Swaps in a nanobody against a B12-binding domain-containing protein

The target was a B12-binding domain-containing protein from Candidatus Hakubella thermalkaliphila, possibly a single domain of it.

Target sequence: MKVLLIYFDFPGDPKSLLEGWGFYSEGLASISAVLKQNKHNVSLLHLIKDISKEEFLLKIEKEKPDLIGFSFATTTFYRLSNYVKWIKMKFNIPIICGGYHPTLAPEEVLNIKEVDMVCIGEGEYPMLELCNKIEKKENYEYIDSLYVKTKDGIIKNKIRPLIENFTSTLRK

Starting nanobody, numbered sequentially along the chain: QVQLQESGGGLVQAGGSLRLSCAASGSISIYDNMTWYRQAPGKQREWVATMLYYGSTSYASSVEGRFTLSRDNAKNTVYLQMNSLKPEDTAVYYCNLKSLRRSYWGQGTQVTVSS

Structure prediction before any mutation:
């Protein structure tokens, strides 16, 4: 299936200027690698400034993603609401938020009406499981590390342990 | 497949109220979103309101505070309560059901608000 990962990297934000320098996150690159290895198509949209509604929706329409993931820090969180509203006005595409701010303040992110779910902590395996379940048309409400909105409320799944041992294993 | 049946349109005086219904039948998913659009003569179709499958609603600024979405899951029906209607609300209102893979449209229902 097609996944679009959107990363906010806005250097004009005074407090986030140094955080806005440089590469997309190693976390997003790792997520992308895991998904691609498991036969999912992944595209990245790196936003370094706001774009118009029309330009943004044209990019979404051209990509035709089955899942959209947003990654952002606390300093860029306030920009999210317009983009997710624009998506839901025109498309029914699941929206998941991850990264620093969604991990620290998942309830604040879920208060945005158009956000379907939040990933807490590291996203590689929760995102892979999510993609597989969406592709197979299976229930995806019960995936570790995801807080998921449902018609009956928010399901707050168990949070996966840190990947300390994973890093050790890879170096061996 | 999904079929959409719209009802509740009509003629009403300014300041009045109407309730539109969109009943869905066929292969309906628990992840389907329902959206209302409208199109006035000579204008492009515009977004009015969206009901997300988990119950959250959002509205165009021109109708916020006056229009309210609700639903009856047992009947697979979404309602648009339109209060404090204005002549500029005159349009054909379209129900649109968005599944994860497909989008379905109703035939439209006319709403006419006289001054």
């Amino acid at each position: 299936m097609k996944v679009l990962l959107i990363y906010f990297d806005f250097p004009g934000d005074p407090k986030s200027l140094l955080e806005g320098w440089g590469f997309y996150s190693e976390g997003l690159a790792s997520i992308s690698a895991v998904l691609k290895q498991n036969k999912h198509n992944v595209s990245l949209l790196h936003l370094i400034k706001d774009i118009s509604k029309e330009e943004f929706l044209l990019k979404i329409e051209k990509e035709k993603p089955d899942l959209i993931g947003f990654s952002f820090a606390t300093t860029t969180f306030y920009r999210l609401s317009n983009y997710v509203k624009w998506i839901k006005m025109k498309f029914n595409i699941p929206i998941i938020c991850g990264g620093y701010h969604p991990t620290l303040a998942p309830e604040e992110v879920l208060n945005i009406k158009e956000v379907d779910m939040v990933c807490i902590g590291e996203g590689e395996y929760p995102m892979l499981e999510l993609c597989n379940k969406i592709e197979k048309k299976e229930n995806y409400e019960y995936i570790d590390s995801l807080y998921v909105k449902t018609k009956d409320g928010i399901i707050k799944n168990k949070i996966r342990p840190l990947i300390e041992n994973f890093t050790s294993t890879l170096r061996k | 497949q999904v079929q959409l049946q719209e009802s509740g349109g009509g003629l009403v005086q300014a300041g009045g109220s109407l309730r539109l219904s969109c009943a869905a039948s066929g292969s309906i998913s628990i992840y389907d979103n329902m959206t209302w659009y409208r199109q006035a003569p000579g204008k492009q179709r515009e977004w009015v309101a969206t009901m997300l499958y988990y119950g959250s609603t959002s509205y165009a600024s021109s109708v916020e505070g006056r229009f309210t979405l609700s639903r009856d899951n047992a009947k697979n029906t979404v309602y648009l309560q339109m209060n404090s209607l204005k002549p500029e609300d005159t349009a054909v209102y379209y129900c649109n059901l968005k599944s994860l893979r497909r989008s379905y449209w109703g035939q439209g229902t006319q709403v006419t608000v006289s001054s």

Nothing was measured: all structures and effects on binding were computed.

The first variant was N33S/Y54R. The binder's N33, in CDR1, had hydrogen-bonded to target N92. Its Y54, in CDR2, had hydrogen-bonded to the backbone of target K113 and V115 and lain against D116, K149 and T150. When introduced, the pair severely impaired predicted binding. No reliable pose emerged. Serine may have been too short, or arginine unwelcome among lysines, but the two effects could not be separated.

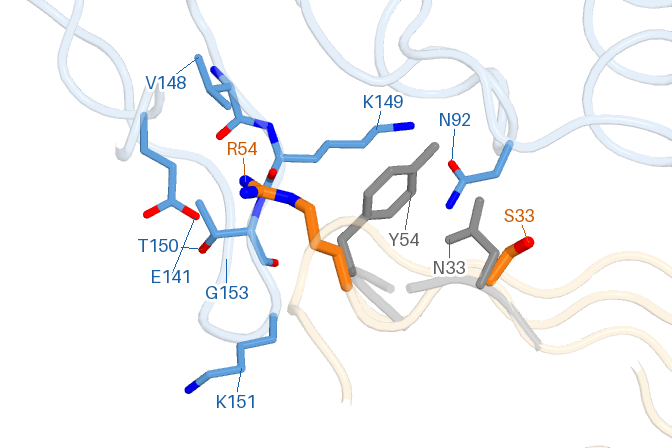
N33S/Y54R overlaid on the parent pose near target N92, K149 and T150, with old side chains gray, new ones orange and target residues blue. Here and below, any dashes link polar atoms that lie close in one sampled model; only those that persist from model to model count as bonds in the text.

L100F enlarged a CDR3 leucine that had rested on target P94. With it in place, the binder roughly matched the parent sequence in predicted binding. The phenylalanine lay against target D66 and I134 instead, apparently trading one contact patch for another of similar worth. The leucine was kept.

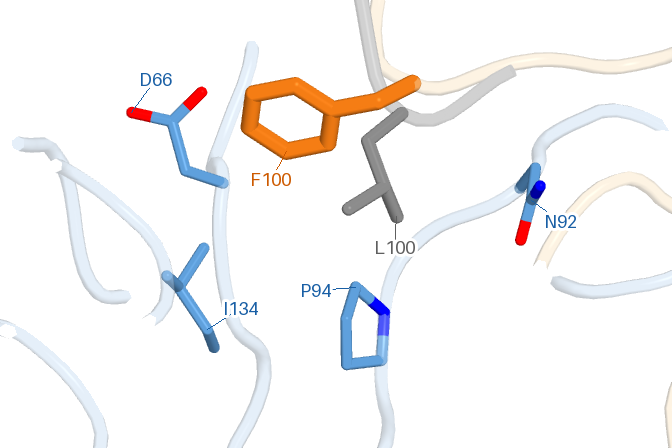
L100F with target D66, N92, P94 and I134.

Y53E replaced a CDR2 tyrosine that had hydrogen-bonded to the backbone of K149, on a target strand. Per the model, it probably impaired recognition of the target severely. The binder had no dependable placement. Glutamate may have lacked the reach to keep that bond, and its charge may have been repelled by nearby target D116.

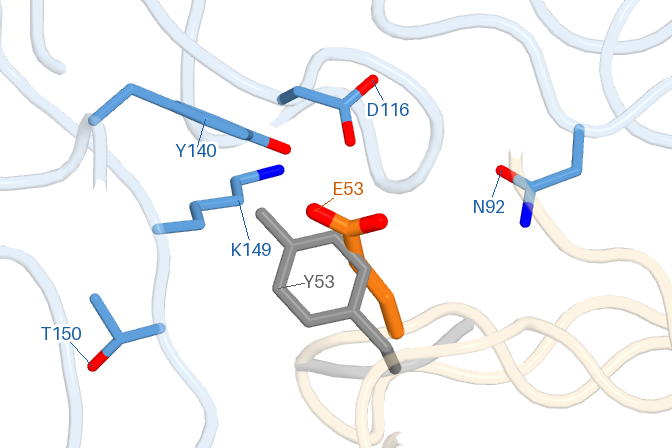
Y53E overlaid on the parent pose near target D116, K149 and T150.

Y31F/L52D changed two loops. In CDR1, Y31 had lain against target Y140 and made a backbone hydrogen bond to N92; in CDR2, L52 had nestled against target K88 and E114. Following these swaps, the binder was expected to bind far less tightly. Its position was left unresolved. A carboxylate beside E114 was a plausible cause, though the missing tyrosine hydroxyl could also have mattered.

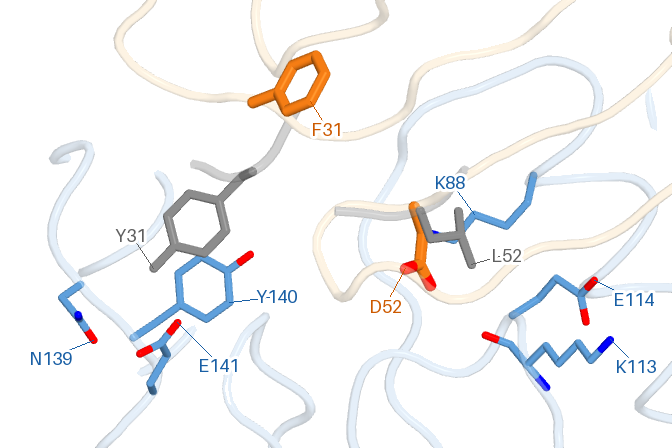
Y31F/L52D overlaid on the parent pose near target K88, E114 and Y140.

D32L put a hydrophobic side chain in place of a CDR1 aspartate that had only grazed target N92. The prediction: a much worse binder, with no convincing pose. So faint a contact did not explain the loss; the aspartate may have helped shape the loop.

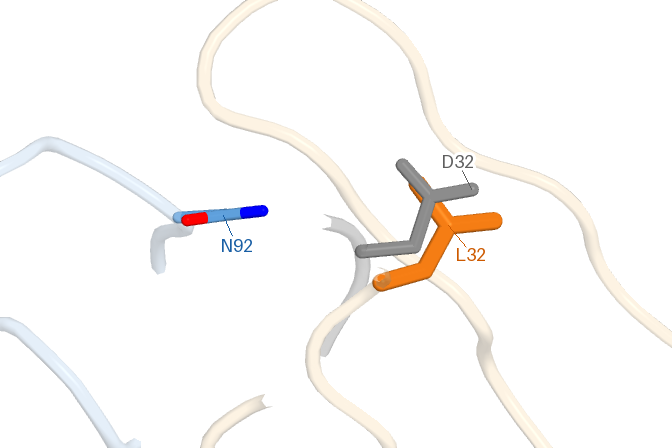
D32L overlaid on the parent pose beside target N92.

Y31R/Y54N removed two binder tyrosines, one lying on target Y140 and the other bonded to the backbone of K113 and V115. When introduced together, these swaps greatly weakened predicted binding. The model could not settle on a complex. Both replacements could form hydrogen bonds, but neither offered an aromatic ring, and either change might have been responsible.

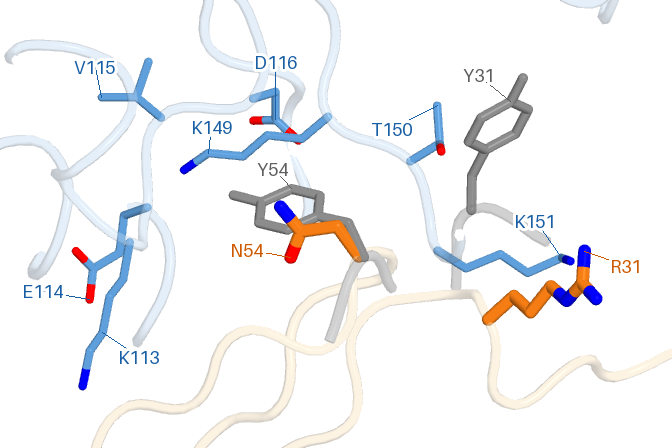
Y31R/Y54N overlaid on the parent pose, with target K113, V115, D116 and K149.

L52I/Y53W made conservative changes to the CDR2 residues contacting target K88, E114 and the K149 backbone. With both in place, the binder fell far short of the parent sequence in the prediction. No trustworthy pose was found. Isoleucine branches closer to the backbone, while tryptophan is bulkier and lacks the hydroxyl, so either could have spoiled a close fit.

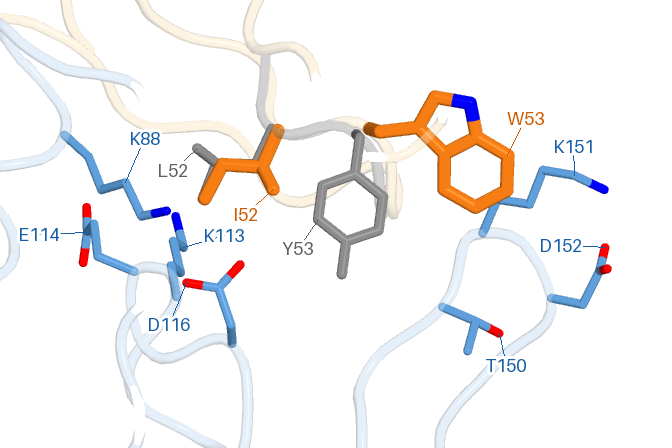
L52I/Y53W overlaid on the parent pose near target K88, E114 and T150.

S56Y/R101Q enlarged a CDR2 serine that had touched target K113 and neutralized a CDR3 arginine close to the like-charged target K137. Per the model, the pair probably did great harm to recognition. The binding geometry became uncertain. Any relief of repulsion may have been outweighed by crowding at position 56, or the arginine may have been useful near target D66.

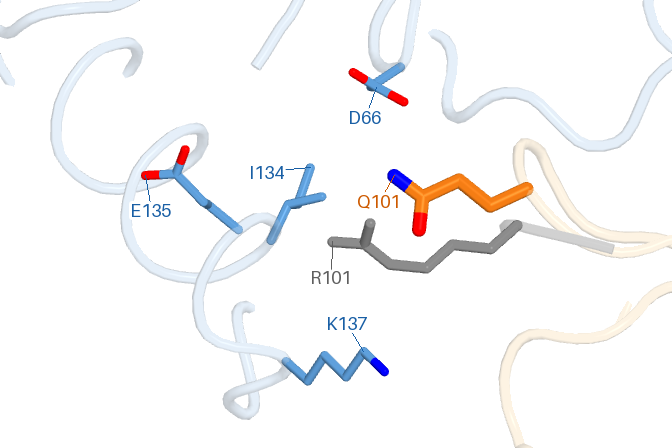
R101Q overlaid on the parent pose near target D66, E135 and K137.

Y31E/T50R placed charges at the binder tyrosine on target Y140 and at a CDR2 threonine that had brushed target K88. Following these swaps, the binder was predicted to hold the target much less tightly. It took up no credible pose. Each swap plausibly brought like charges together, the glutamate near target E141 and the arginine near K88.

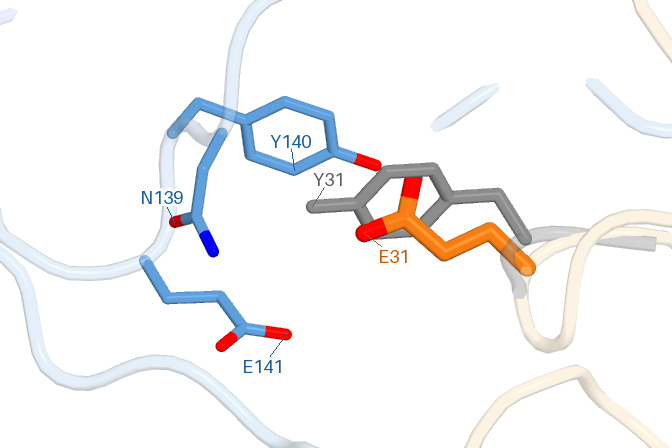
Y31E overlaid on the parent pose near target N139, Y140 and E141.

Y54D changed only the CDR2 tyrosine that had bonded to the target's K113 and V115 backbone and lain on D116, K149 and T150. The computed result: a far worse binder, without a reliable pose. Aspartate may have been repelled by D116, but variants carrying arginine or asparagine here had fared badly too. The shared explanation was probably loss of the ring and the hydroxyl it positioned.

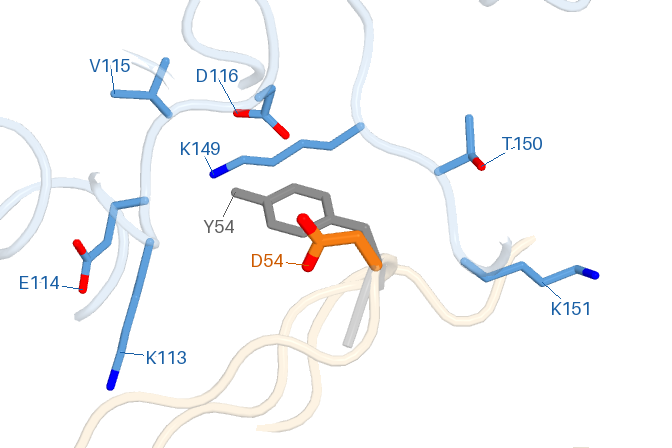
Y54D overlaid on the parent pose near target K113, V115, D116 and K149.

L52F/S58H put rings at two CDR2 positions, where leucine had contacted target K88 and E114 and serine had hydrogen-bonded to E114. When introduced, they sharply reduced predicted binding. No well-defined complex resulted. Crowding around E114 seemed likely, though neither swap could be blamed individually.

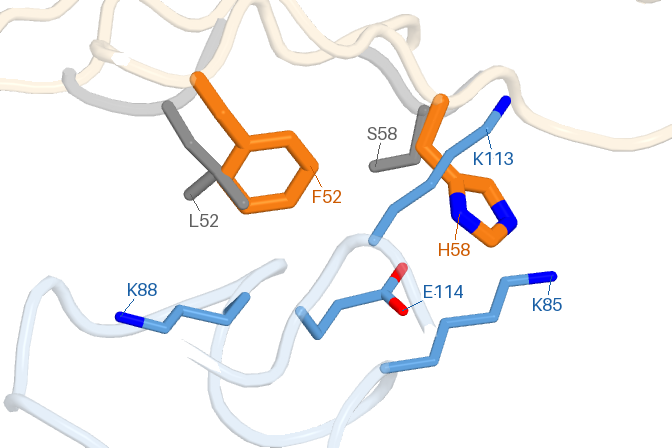
L52F/S58H with target K85, K88, K113 and E114.

K98P altered a CDR3 lysine that had lain along target K90, F91 and N92 and made a backbone hydrogen bond to N92. With proline in place, the binder underperformed the parent sequence in the model. Only the F91 contact remained. Proline has no backbone NH, restricts loop shape and lacks lysine's reach, which probably accounted for the lost bond and packing.

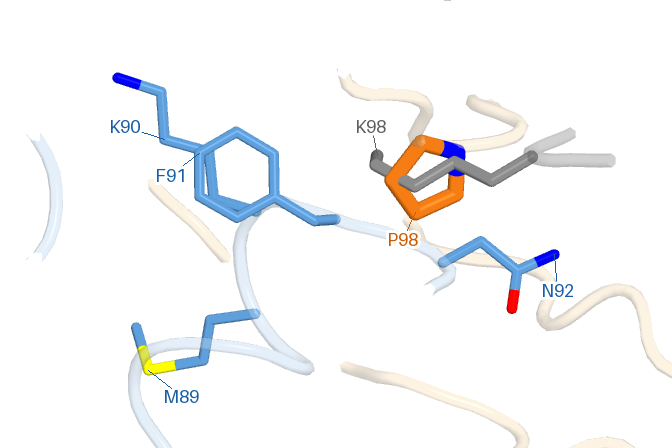
K98P with target M89, K90, F91 and N92.

L52W changed only the CDR2 leucine against target K88 and E114. Per the model, it probably impaired recognition drastically. The pose was again indeterminate. Together with the variants carrying aspartate, isoleucine or phenylalanine here, this suggested a snug site suited to leucine's shape, although only tryptophan had been tried alone.

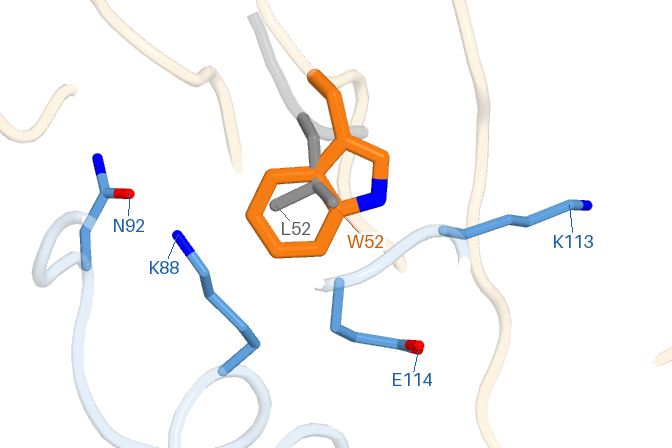
L52W with target K88, N92, K113 and E114.

I30R gave a positive charge to a CDR1 position whose isoleucine had scarcely reached target E141. Following this swap, the binder was predicted to bind more tightly. R30 formed a salt bridge with E141, and the binder's Y31 gained a hydrogen bond to the same glutamate. The long cationic side chain probably recruited an underused acidic residue without displacing established contacts. This variant became the parent sequence.

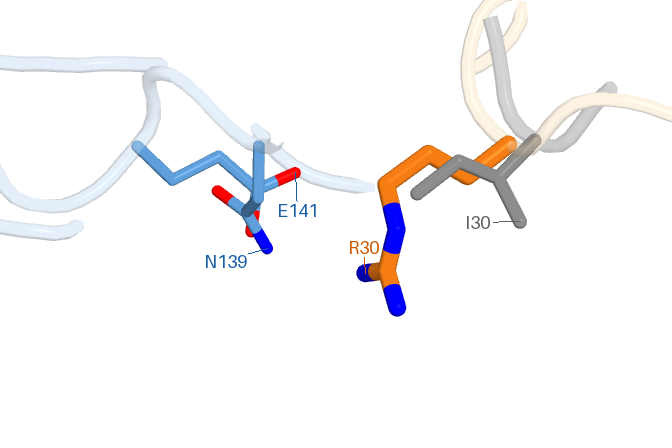
I30R with target N139 and E141.

M34W/S58N was made on that new parent. M34, in CDR1, had made no lasting target contact, and S58, in CDR2, by now only skimmed target E114. The prediction: a better binder. N58 hydrogen-bonded to E114 and rested against K85 on a target helix, while W34 made no persistent contact and the binder's Y31 lost a hydrogen bond to the target Y140 backbone. Asparagine's extra reach may have helped, or tryptophan may have acted through the nanobody's fold; neither was tried alone. Both swaps were carried forward.

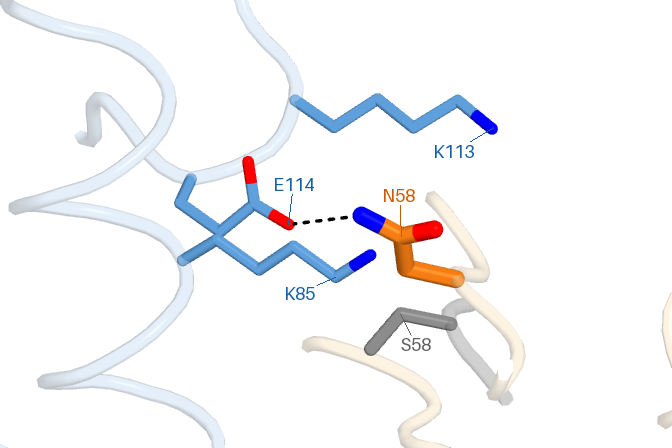
S58N with target K85, K113 and E114.

S99D added a negative charge at a CDR3 serine that had made only glancing contact with target N92. When introduced into the updated parent sequence, it impaired predicted binding. D99 was just as marginal a contact, but the binder's L100 left target P94 for D66 and I93. The loop had perhaps shifted unfavorably, although leaving P94 had cost nothing apparent in L100F, so the contacts did not fully explain the result. The serine was kept.

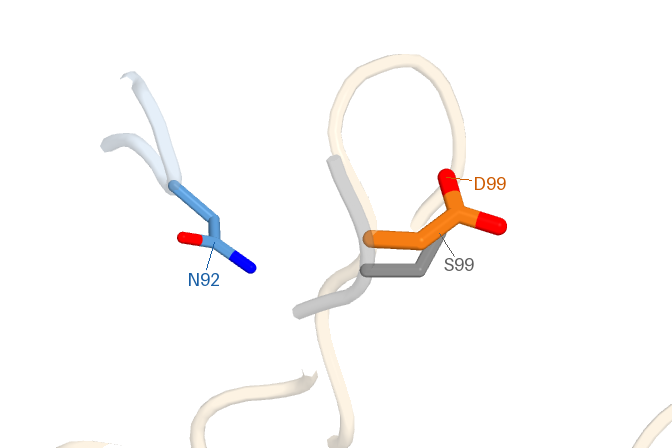
S99D beside target N92.

The best design overall was I30R/M34W/S58N, which had a confidently modelled interface and far better predicted binding than the starting nanobody.

Final sequence: QVQLQESGGGLVQAGGSLRLSCAASGSISRYDNWTWYRQAPGKQREWVATMLYYGSTNYASSVEGRFTLSRDNAKNTVYLQMNSLKPEDTAVYYCNLKSLRRSYWGQGTQVTVSS

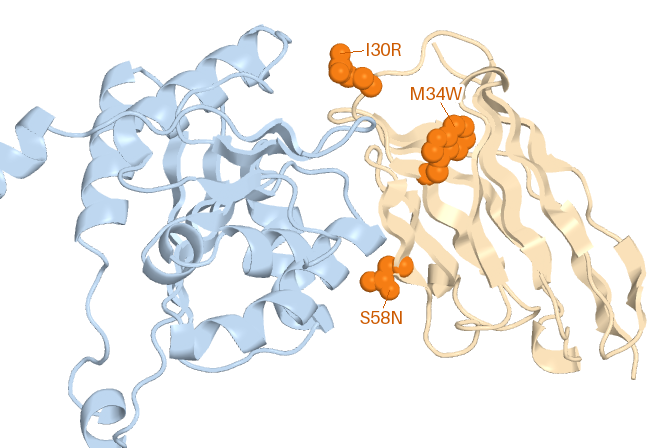
The final complex, with the target pale blue, the binder pale orange and side chains that differ from the start as orange spheres.

The predictions favored preserving the binder's CDR2 core: leucine at 52 against target K88 and E114, and tyrosines at 53 and 54 bonding to target backbone, with S56 and T57 beside K113. They also favored keeping D32, despite its slight contact, and K98, which joined Y31 and N33 around target N92. The framework's Y37 and W47 met the target helix at M89, though neither was varied. Position 100 accepted leucine or phenylalanine, and R101 ended in a salt bridge with target D66 despite nearby K137.

Predicted gains came from positions that had made little or no contact: arginine at 30 facing target E141, and asparagine at 58 facing E114 together with tryptophan at 34. The model disfavored tryptophan at 52, acidic residues at 53, 54 or 99, leucine at 32 and proline at 98. Replacing Y31 or N33, or enlarging T50 or S56, also looked risky, but that evidence came only from paired swaps.